# A helical minibinder against a wheat phytocyanin domain

The starting design was an 83-residue minibinder that laid its second and third helices against a mostly loop-built surface of a phytocyanin domain-containing protein from Triticum.

Target sequence: MTMLGMALGASHTVGAPDGSWDLQTNYSRWVSRIRFTTGDELKFQYSAVVHNMVEVSKTGCDSCNGSSPIATFPTGNDVVPLATVGTRYFICGISGHCDAGMKVEVNVKSKEVRTVKRCR

Starting design: DDEEEEEEETELERIIVRRLAKVLKMAAEILLGAVKAKGMPELERRVKKILKFLDKHPDKITFREIRDIMQELIVIFKRFLSQ

A model of the two together, with the target as the first chain:
Amino acid sequence: MTMLGMALGASHTVGAPDGSWDLQTNYSRWVSRIRFTTGDELKFQYSAVVHNMVEVSKTGCDSCNGSSPIATFPTGNDVVPLATVGTRYFICGISGHCDAGMKVEVNVKSKEVRTVKRCR
Amino acid sequence: DDEEEEEEETELERIIVRRLAKVLKMAAEILLGAVKAKGMPELERRVKKILKFLDKHPDKITFREIRDIMQELIVIFKRFLSQ
């Protein structure tokens, strides 16, 4: 049996290593350094006293409107699996934070079709 | 010896963080009074949450958390001034 595509995905801590989920990190630059594929995960690490994390639609991200979120993650150490191909959008839902830069667009691609040869 | 120097530097960092947290608490208390006087319940709740955190975690606060709290207080203050 060929273990096609059976590889543990990468875990990406948002903003790392130079930053985090905060008001100072440049998320456009951060995402530009990473190729996200299905099977990967995102980790959001932040001060829950001042931030949260919400997944939103493209429109919600563009307008910084977190009032109708796809999902809300308030823990300060949130793990999000990247299970499907597509673009996902995350913001801080605390008023003023998304407008100040706490928004990230993650484009998830399929893993290249390569036989990942794991010890059988 | 290296272990003694490392412990001494860690102790100094804890002292600095504790002092910074006290300064942030004073600033947050002043801002709390201002947002209460102006009747801004969302901002009041956010400042109270910060104050509660600073009271509960004086020895576990990191420099990153200090920075993040400072930046949130600035956001709250800017919103206070704009309304």
């Amino acid at each position: 049996m060929t273990m096609l595509g059976m590889a543990l995905g990468a875990s990406h801590t948002v903003g790392a290593p130079d930053g985090s989920w905060d008001l100072q990190t440049n998320y456009s630059r951060w995402v530009s350094r990473i190729r996200f594929t299905t099977g990967d995960e995102l980790k959001f690490q932040y001060s829950a006293v001042v931030h949260n994390m919400v997944e939103v639609s493209k429109t919600g991200c563009d307008s910084c409107n977190g009032s109708s979120p796809i999902a809300t993650f308030p823990t300060g150490n949130d793990v999000v699996p990247l299970a499907t191909v597509g673009t996902r959008y995350f913001i801080c839902g605390i008023s003023g934070h998304c407008d100040a830069g706490m928004k990230v667009e993650v484009n998830v691609k399929s893993k290249e079709v390569r036989t990942v040869k794991r010890c059988r | 010896d290296d272990e003694e120097e490392e412990e001494e530097e860690t102790e100094l960092e804890r002292i600095i963080v504790r002092r910074l947290a006290k300064v942030l608490k004073m600033a947050a208390e002043i801002l709390l009074g201002a947002v209460k006087a102006k009747g801004m319940p969302e901002l009041e709740r956010r400042v109270k949450k910060i104050l509660k955190f600073l009271d509960k975690h004086p020895d576990k606060i990191t420099f990153r958390e200090i920075r993040d709290i400072m930046q949130e207080l600035i956001v709250i203050f800017k919103r206070f001034l704009s309304q």

The second helix met the target's Ala48 to Val50, Ile94 and Ser95. The third reached the target's Asp22 to Gln24, Ser47, Val49, Val50 and His97. All structures and effects on binding were computed rather than measured. Substitutions always refer to the binder, and each candidate was made from the best design so far and compared with it.

## Lysine at 46, tyrosine at 53

The first candidate had lysine in place of Arg46 and tyrosine in place of Phe53. The arginine had rested on the target's Ile94 and hydrogen-bonded to its Ser95 backbone, while the phenylalanine lay against the target's Val49.

The predicted effect was to reduce binding greatly. No reliable pose emerged, so the cause was uncertain, although lysine offers fewer hydrogen-bond donors than arginine.

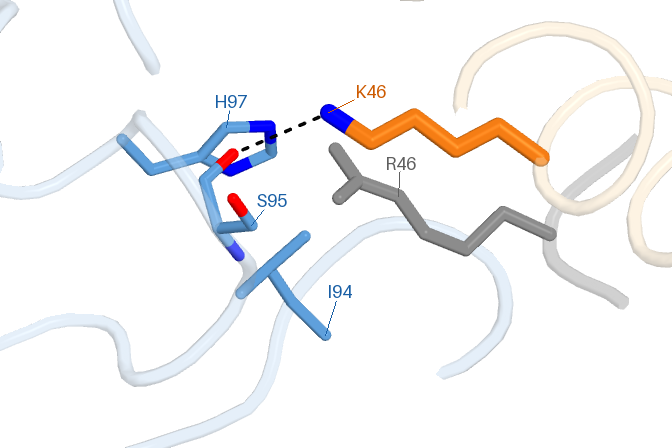
Lysine in place of Arg46 near the target's Ile94, Ser95 and His97, with the old side chain gray, the new one orange and target residues blue. In every panel, a dashed line is a polar contact in that particular model; a bond that most other predictions lack is treated as absent in the text.

## Valine at 46, tyrosine at 79

Valine went in place of Arg46, and tyrosine in place of Arg79, which had grazed the target's Ser95 and Gly96.

The modelled hold on the target was far looser. The binder could not be placed with confidence; valine's inability to repeat arginine's hydrogen bond may have contributed.

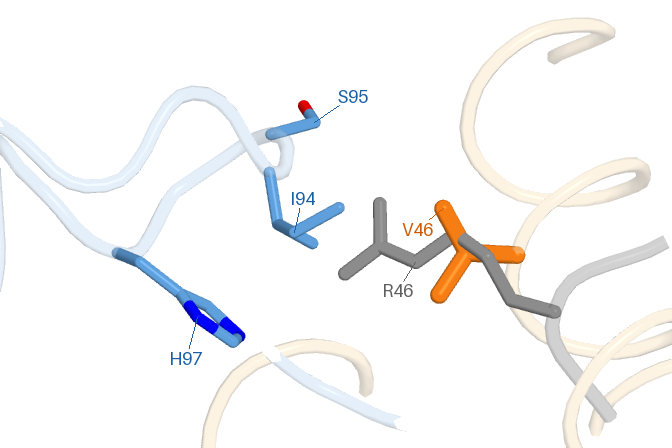
Valine in place of Arg46, with the target's Ile94, Ser95 and His97.

## Aspartate at 42, lysine at 46

This candidate combined aspartate in place of Glu42 with lysine in place of Arg46. Both original residues had hydrogen-bonded to the target's Ser95.

The predicted strength of binding shrank sharply, and the pose was again uncertain. Both charges had been conserved, suggesting that side-chain reach or shape mattered here.

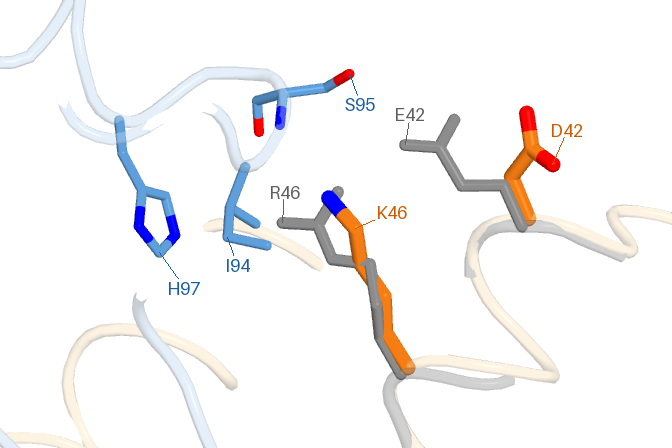
Lysine at 46 and aspartate at 42, laid onto the earlier pose beside the target's Ile94, Ser95 and His97.

## Threonine at 53, methionine at 65, glutamates at 67 and 68

Threonine stood in place of Phe53, methionine in place of Glu65, and glutamates in place of Arg67 and Asp68. Phe53 had touched the target's Val49. Glu65 had brushed the target's Ser47, Asp68 had hydrogen-bonded to it, and Arg67 had formed a salt bridge with the target's Asp22.

Carrying these, the binder was predicted to be severely impaired. With no trustworthy pose, extra negative charge near that aspartate was only one possible cause.

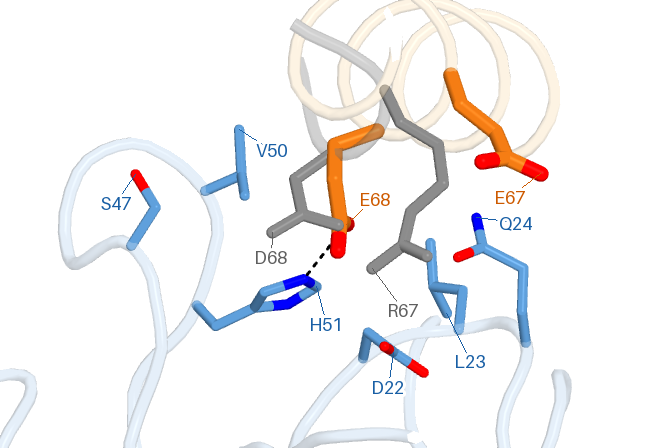
Glutamates at 67 and 68, with target residues including Asp22 and Ser47.

## Alanine at 42, serine at 50, leucine at 53, histidine at 71

Alanine went in place of Glu42, serine in place of Ile50, leucine in place of Phe53 and histidine in place of Gln71. On the target, these had contacted Ser95, Val50, Val49 and the Leu23–Gln24 pair, respectively.

The computed result was a large reduction in binding. No dependable pose was found, but thinner nonpolar cover over the target's valines may have played a part.

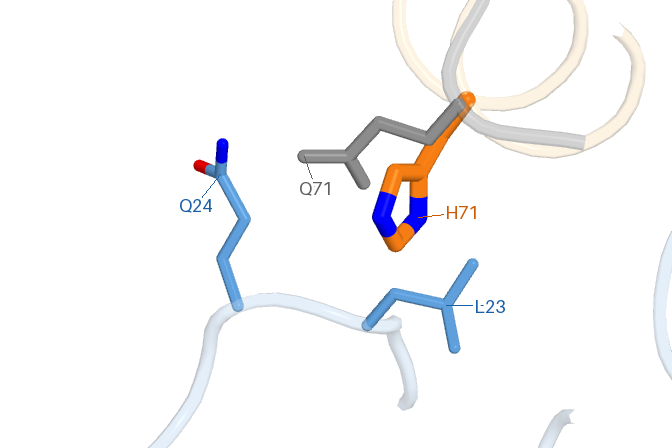
Histidine in place of Gln71, laid onto the earlier pose beside the target's Leu23 and Gln24.

## Threonine at 42, methionine at 46, leucine at 64, glutamate at 71

This candidate had threonine in place of Glu42, methionine in place of Arg46, leucine in place of Arg64 and glutamate in place of Gln71. Arg64 had skimmed the target's Ser20, and the others had engaged its Ile94, Ser95, Leu23 and Gln24.

The predicted hold was looser. Thr42, Met46 and Leu64 made only glancing contacts. Glu71 sat near the target's like-charged Asp22, whose salt bridge with Arg67 disappeared. New bonds from Asp68 and Arg79 to the target's backbone apparently did not compensate.

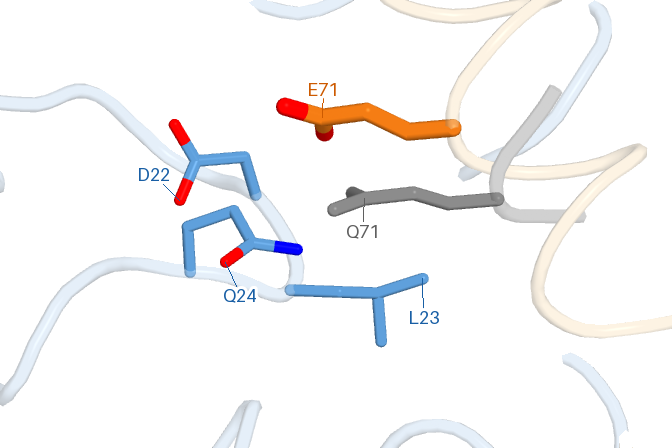
Glutamate in place of Gln71, with the target's Asp22, Leu23 and Gln24.

## Asparagine at 1, phenylalanine at 75

Asparagine went in place of Asp1, which had no lasting target contact, and phenylalanine in place of Val75, which had rested on the target's His97.

The predicted strength of binding grew greatly, and this became the best design so far. Phe75 spanned the target's Leu23, Gly96 and His97, while Asn1 stayed clear. Arg46 gained a hydrogen bond to the target's His97, and Arg79 one to its Ser95 backbone. Arg67 lost its salt bridge, and Gln71 its contact with the target's Leu23. The ring plausibly covered surface that valine could not reach, though neither substitution was tested alone.

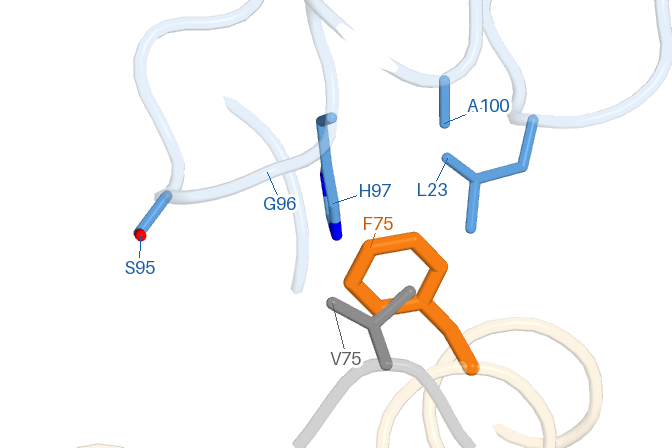
Phenylalanine in place of Val75, with target residues including Leu23, Gly96 and His97.

## Aspartates at 42 and 65, arginine at 49, glutamine at 68

Aspartates stood in place of Glu42 and Glu65, arginine in place of Lys49 and glutamine in place of Asp68. The glutamates had by now only grazed the target's Ser95 and Ser47. Lys49 had leaned on the target's Val49, and Asp68 had hydrogen-bonded to its Ser47.

With these, the binder was improved in predicted binding, and all four were carried forward. Arg49 bonded to the target's backbone at Ala48 and Val49, and Asp65 to its Ser47. Gln68 bonded to the target's backbone at Trp21 and Ser47 and nestled against its Tyr46. Asp42 remained marginal. The richer hydrogen bonding probably helped, since exposed loop backbone offers partners for polar side chains.

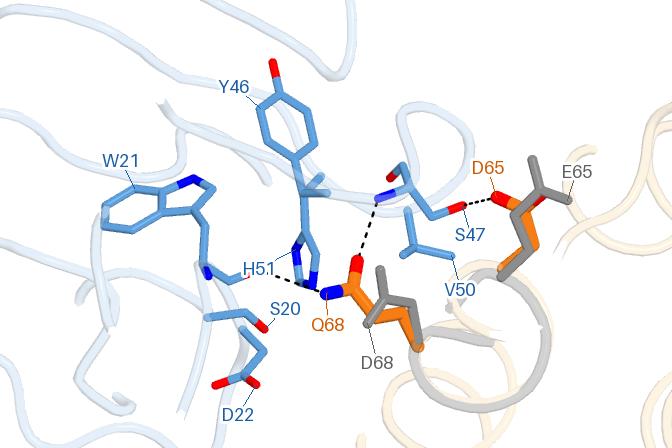
Glutamine at 68 and aspartate at 65, with target residues including Trp21, Tyr46 and Ser47.

## Aspartate at 13, lysine at 18, phenylalanine at 54, leucine at 77

Aspartate went in place of Glu13, lysine in place of Arg18, phenylalanine in place of Leu54 and leucine in place of Phe77. None had steadily touched the target.

The substitutions did essentially nothing to predicted binding and were not kept. The new residues also stayed off the interface, which likely explained this.

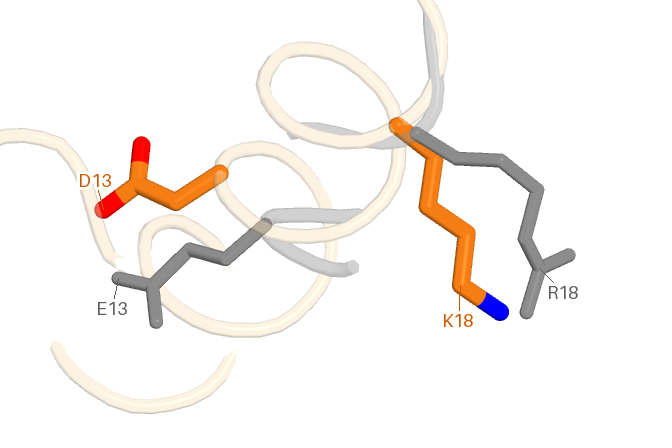
Aspartate at 13 and lysine at 18, with no target residue close enough to draw.

## Proline at 2, leucine at 34

Proline stood in place of Asp2 and leucine in place of Ala34, both first-helix residues without persistent target contacts.

The modelled hold was neither firmer nor looser. Neither newcomer engaged the target, and the best design so far stood.

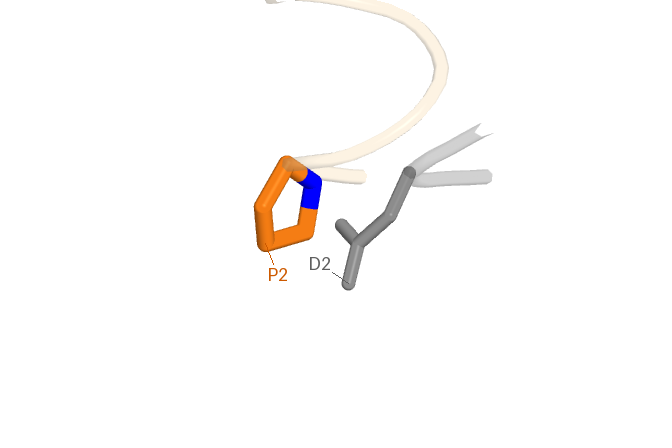
Proline in place of Asp2, with the old binder laid onto the new pose and no target residue nearby.

## Tyrosine at 46, tryptophan at 68, threonine at 71, serine at 79

This candidate had tyrosine in place of Arg46, tryptophan in place of Gln68, threonine in place of Gln71 and serine in place of Arg79. The arginines had hydrogen-bonded to the target's Ser95, and the glutamines to its Trp21, Ser47 and Gln24.

The computed strength of binding shrank steeply. No credible pose remained, perhaps because so many hydrogen-bonding residues changed at once.

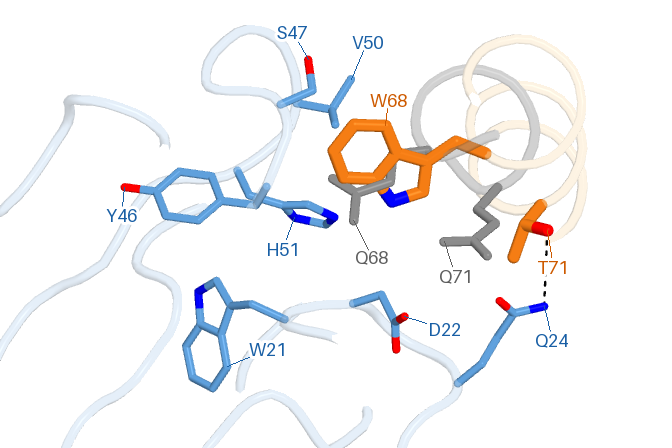
Tryptophan at 68 and threonine at 71, with target residues including Trp21, Gln24 and Ser47.

## Alanine at 4, lysine at 29, proline at 33, leucine at 77

Alanine went in place of Glu4, lysine in place of Glu29, proline in place of Gly33 and leucine in place of Phe77. All had lacked stable target contacts.

The binder was about unchanged in predicted binding, and these were not retained. The new residues likewise made no steady contact, though Gln68 now also touched the target's Asp22.

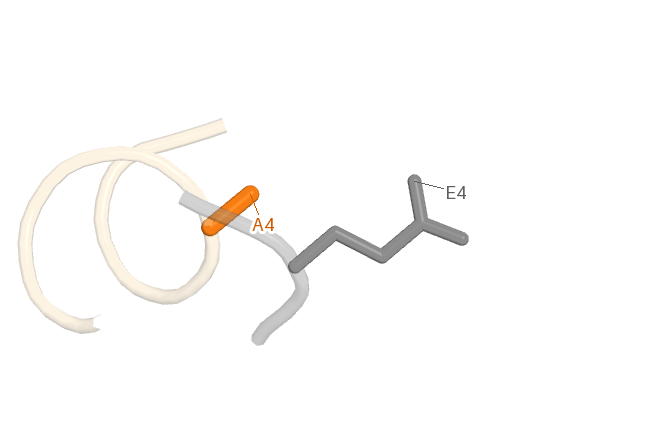
Alanine in place of Glu4, with no target residue within drawing distance.

## Serines at 49 and 65, glutamate at 67, threonine at 72

Serines stood in place of Arg49 and Asp65, glutamate in place of Arg67 and threonine in place of Glu72. Arg49 and Asp65 had hydrogen-bonded along the target's Ser47–Val49 loop, and Arg67 no longer had a steady partner. Glu72 had lain on the target's Val50 and bonded to its His97.

The predicted effect was a large drop in binding. The serines scarcely reached the target, Glu67 stayed clear, and Thr72 kept only the valine contact. The lost hydrogen bonds were the likely cost.

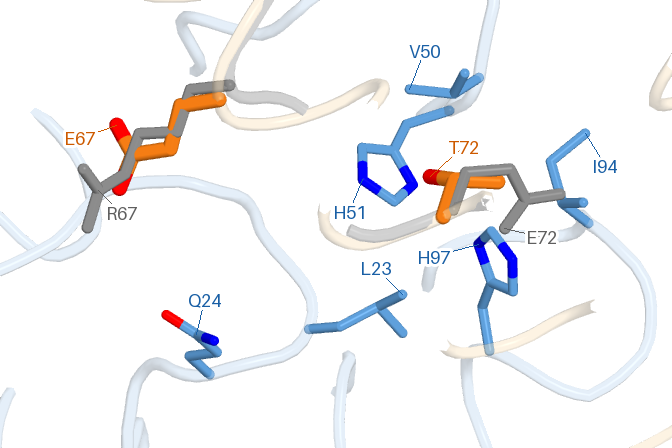
Threonine at 72 and glutamate at 67, with target residues including Val50 and His97.

## Glutamate at 42, leucine at 49, threonine at 68, tyrosine at 71

Glutamate went in place of Asp42, leucine in place of Arg49, threonine in place of Gln68 and tyrosine in place of Gln71. Asp42 had brushed the target's Ser95, and the others had hydrogen-bonded to its Trp21, Gln24 and Ser47–Val49 loop.

The expected hold was much looser. Glu42 and Leu49 made only faint contact, while Thr68 and Tyr71 lay against the target without hydrogen bonds. Ile50 and Arg64 also lost their packing. Simple contact seemed a poor replacement for polar pairing.

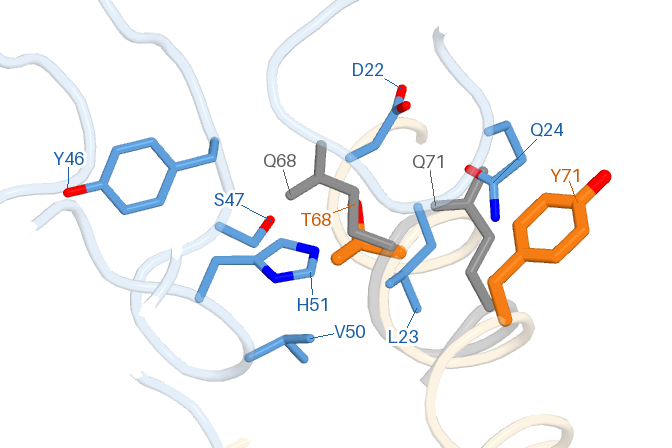
Threonine at 68 and tyrosine at 71, with target residues including Gln24, Ser47 and Val50.

## Phenylalanine at 46, tryptophan at 64, serine at 68, tyrosine at 72

This candidate had phenylalanine in place of Arg46, tryptophan in place of Arg64, serine in place of Gln68 and tyrosine in place of Glu72. Arg64 had rested on the target's Gln45 and Tyr46, and the rest had bonded to its Ser95, His97, Trp21 and Ser47.

The predicted strength of binding shrank greatly. All three rings found target surface but formed no hydrogen bonds, and Ser68 hardly made contact. Ile50's packing and Arg79's backbone bond also vanished. Aromatic bulk apparently could not offset these losses.

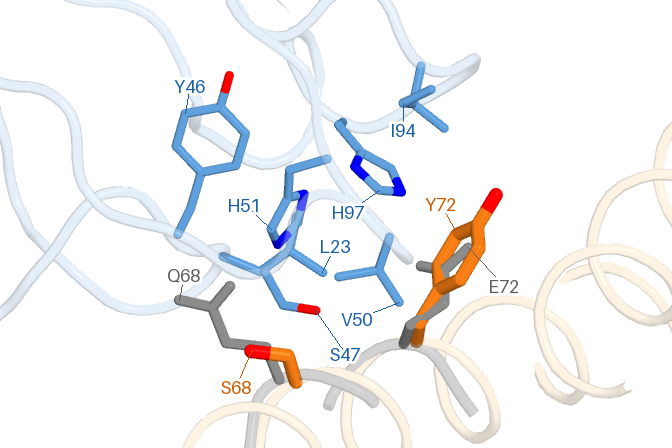
Serine at 68 and tyrosine at 72, with target residues including Ser47, Val50 and His97.

## Histidine at 46, methionine at 49

Histidine went in place of Arg46 and methionine in place of Arg49. The arginines had bonded to the target's Ser95 and His97, and to its Ala48 and Val49, respectively.

Carrying this pair, the binder was impaired in modelled binding. His46 still lay on the target's Ile94 and Ser95, Met49 merely skimmed its Val49, and Gln71 lost its packing on the target's Gln24. Neither newcomer reproduced the arginines' hydrogen bonds, which probably explained the decline.

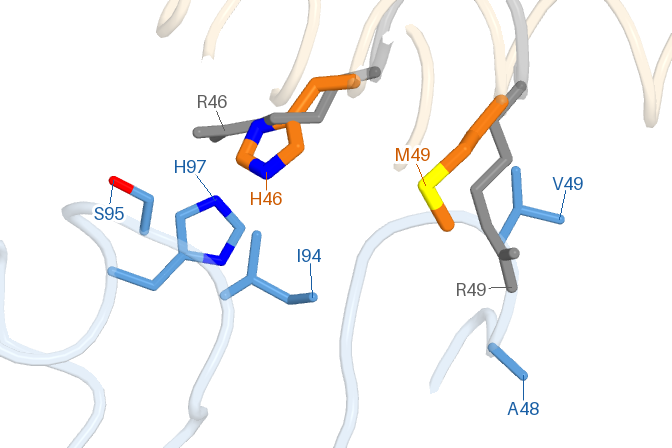
Histidine at 46 and methionine at 49, with the target's Ala48, Val49, Ile94, Ser95 and His97.

## Glutamate at 65, serine at 68, tyrosine at 75, lysine at 79

Glutamate stood in place of Asp65, serine in place of Gln68, tyrosine in place of Phe75 and lysine in place of Arg79. Asp65 and Gln68 had bonded to the target's Ser47, and Arg79 to its Ser95. Phe75 had covered the target's Leu23, Gly96, His97 and Ala100.

The predicted effect was to reduce binding substantially. Glu65 and Ser68 only grazed the target, Lys79 disengaged, and Tyr75 retained just the target's Gly96 and His97. Lost hydrogen bonds and narrower ring contact may both have contributed.

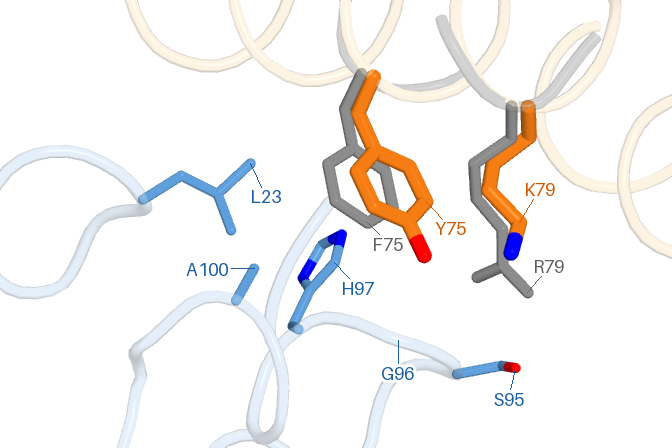
Tyrosine at 75 and lysine at 79, with the target's Leu23, Ser95, Gly96, His97 and Ala100.

## The resulting design and what the predictions favor

The best design overall carried Asn1, Asp42, Arg49, Asp65, Gln68 and Phe75. It was predicted to bind far better than the starting design, with a confidently modelled interface.

Final design: NDEEEEEEETELERIIVRRLAKVLKMAAEILLGAVKAKGMPDLERRVKRILKFLDKHPDKITFRDIRQIMQELIFIFKRFLSQ

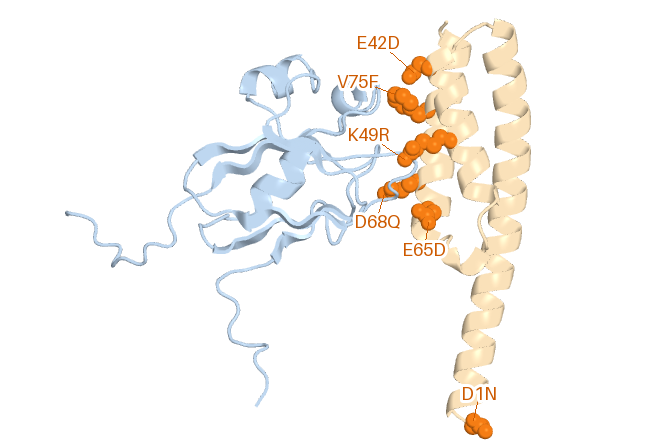
The final complex, with the target pale blue, the binder pale orange and side chains that differ from the start as orange spheres.

Because substitutions came in groups, the preferences at single positions remained inferences. The predictions favored a nonpolar ring at binder position 75, over the target's Leu23, Gly96, His97 and Ala100. The binder's Ile50 and Phe53 supplied further nonpolar cover for the target's Val50 and Val49, and its Arg64 rested on the target's Gln45 and Tyr46.

Around this packing, the predictions favored polar side chains of the proper reach. Arginines at 46, 49 and 79 and glutamine at 68 bonded to the target's loop backbone, while Asp65, Gln71 and Glu72 paired with the target's Ser47, Gln24 and His97. Substitutions away from the interface made little predicted difference. The changes to avoid were replacing Arg46, even with lysine, trading these polar residues for small, aliphatic or aromatic ones, and adding negative charge near the target's Asp22.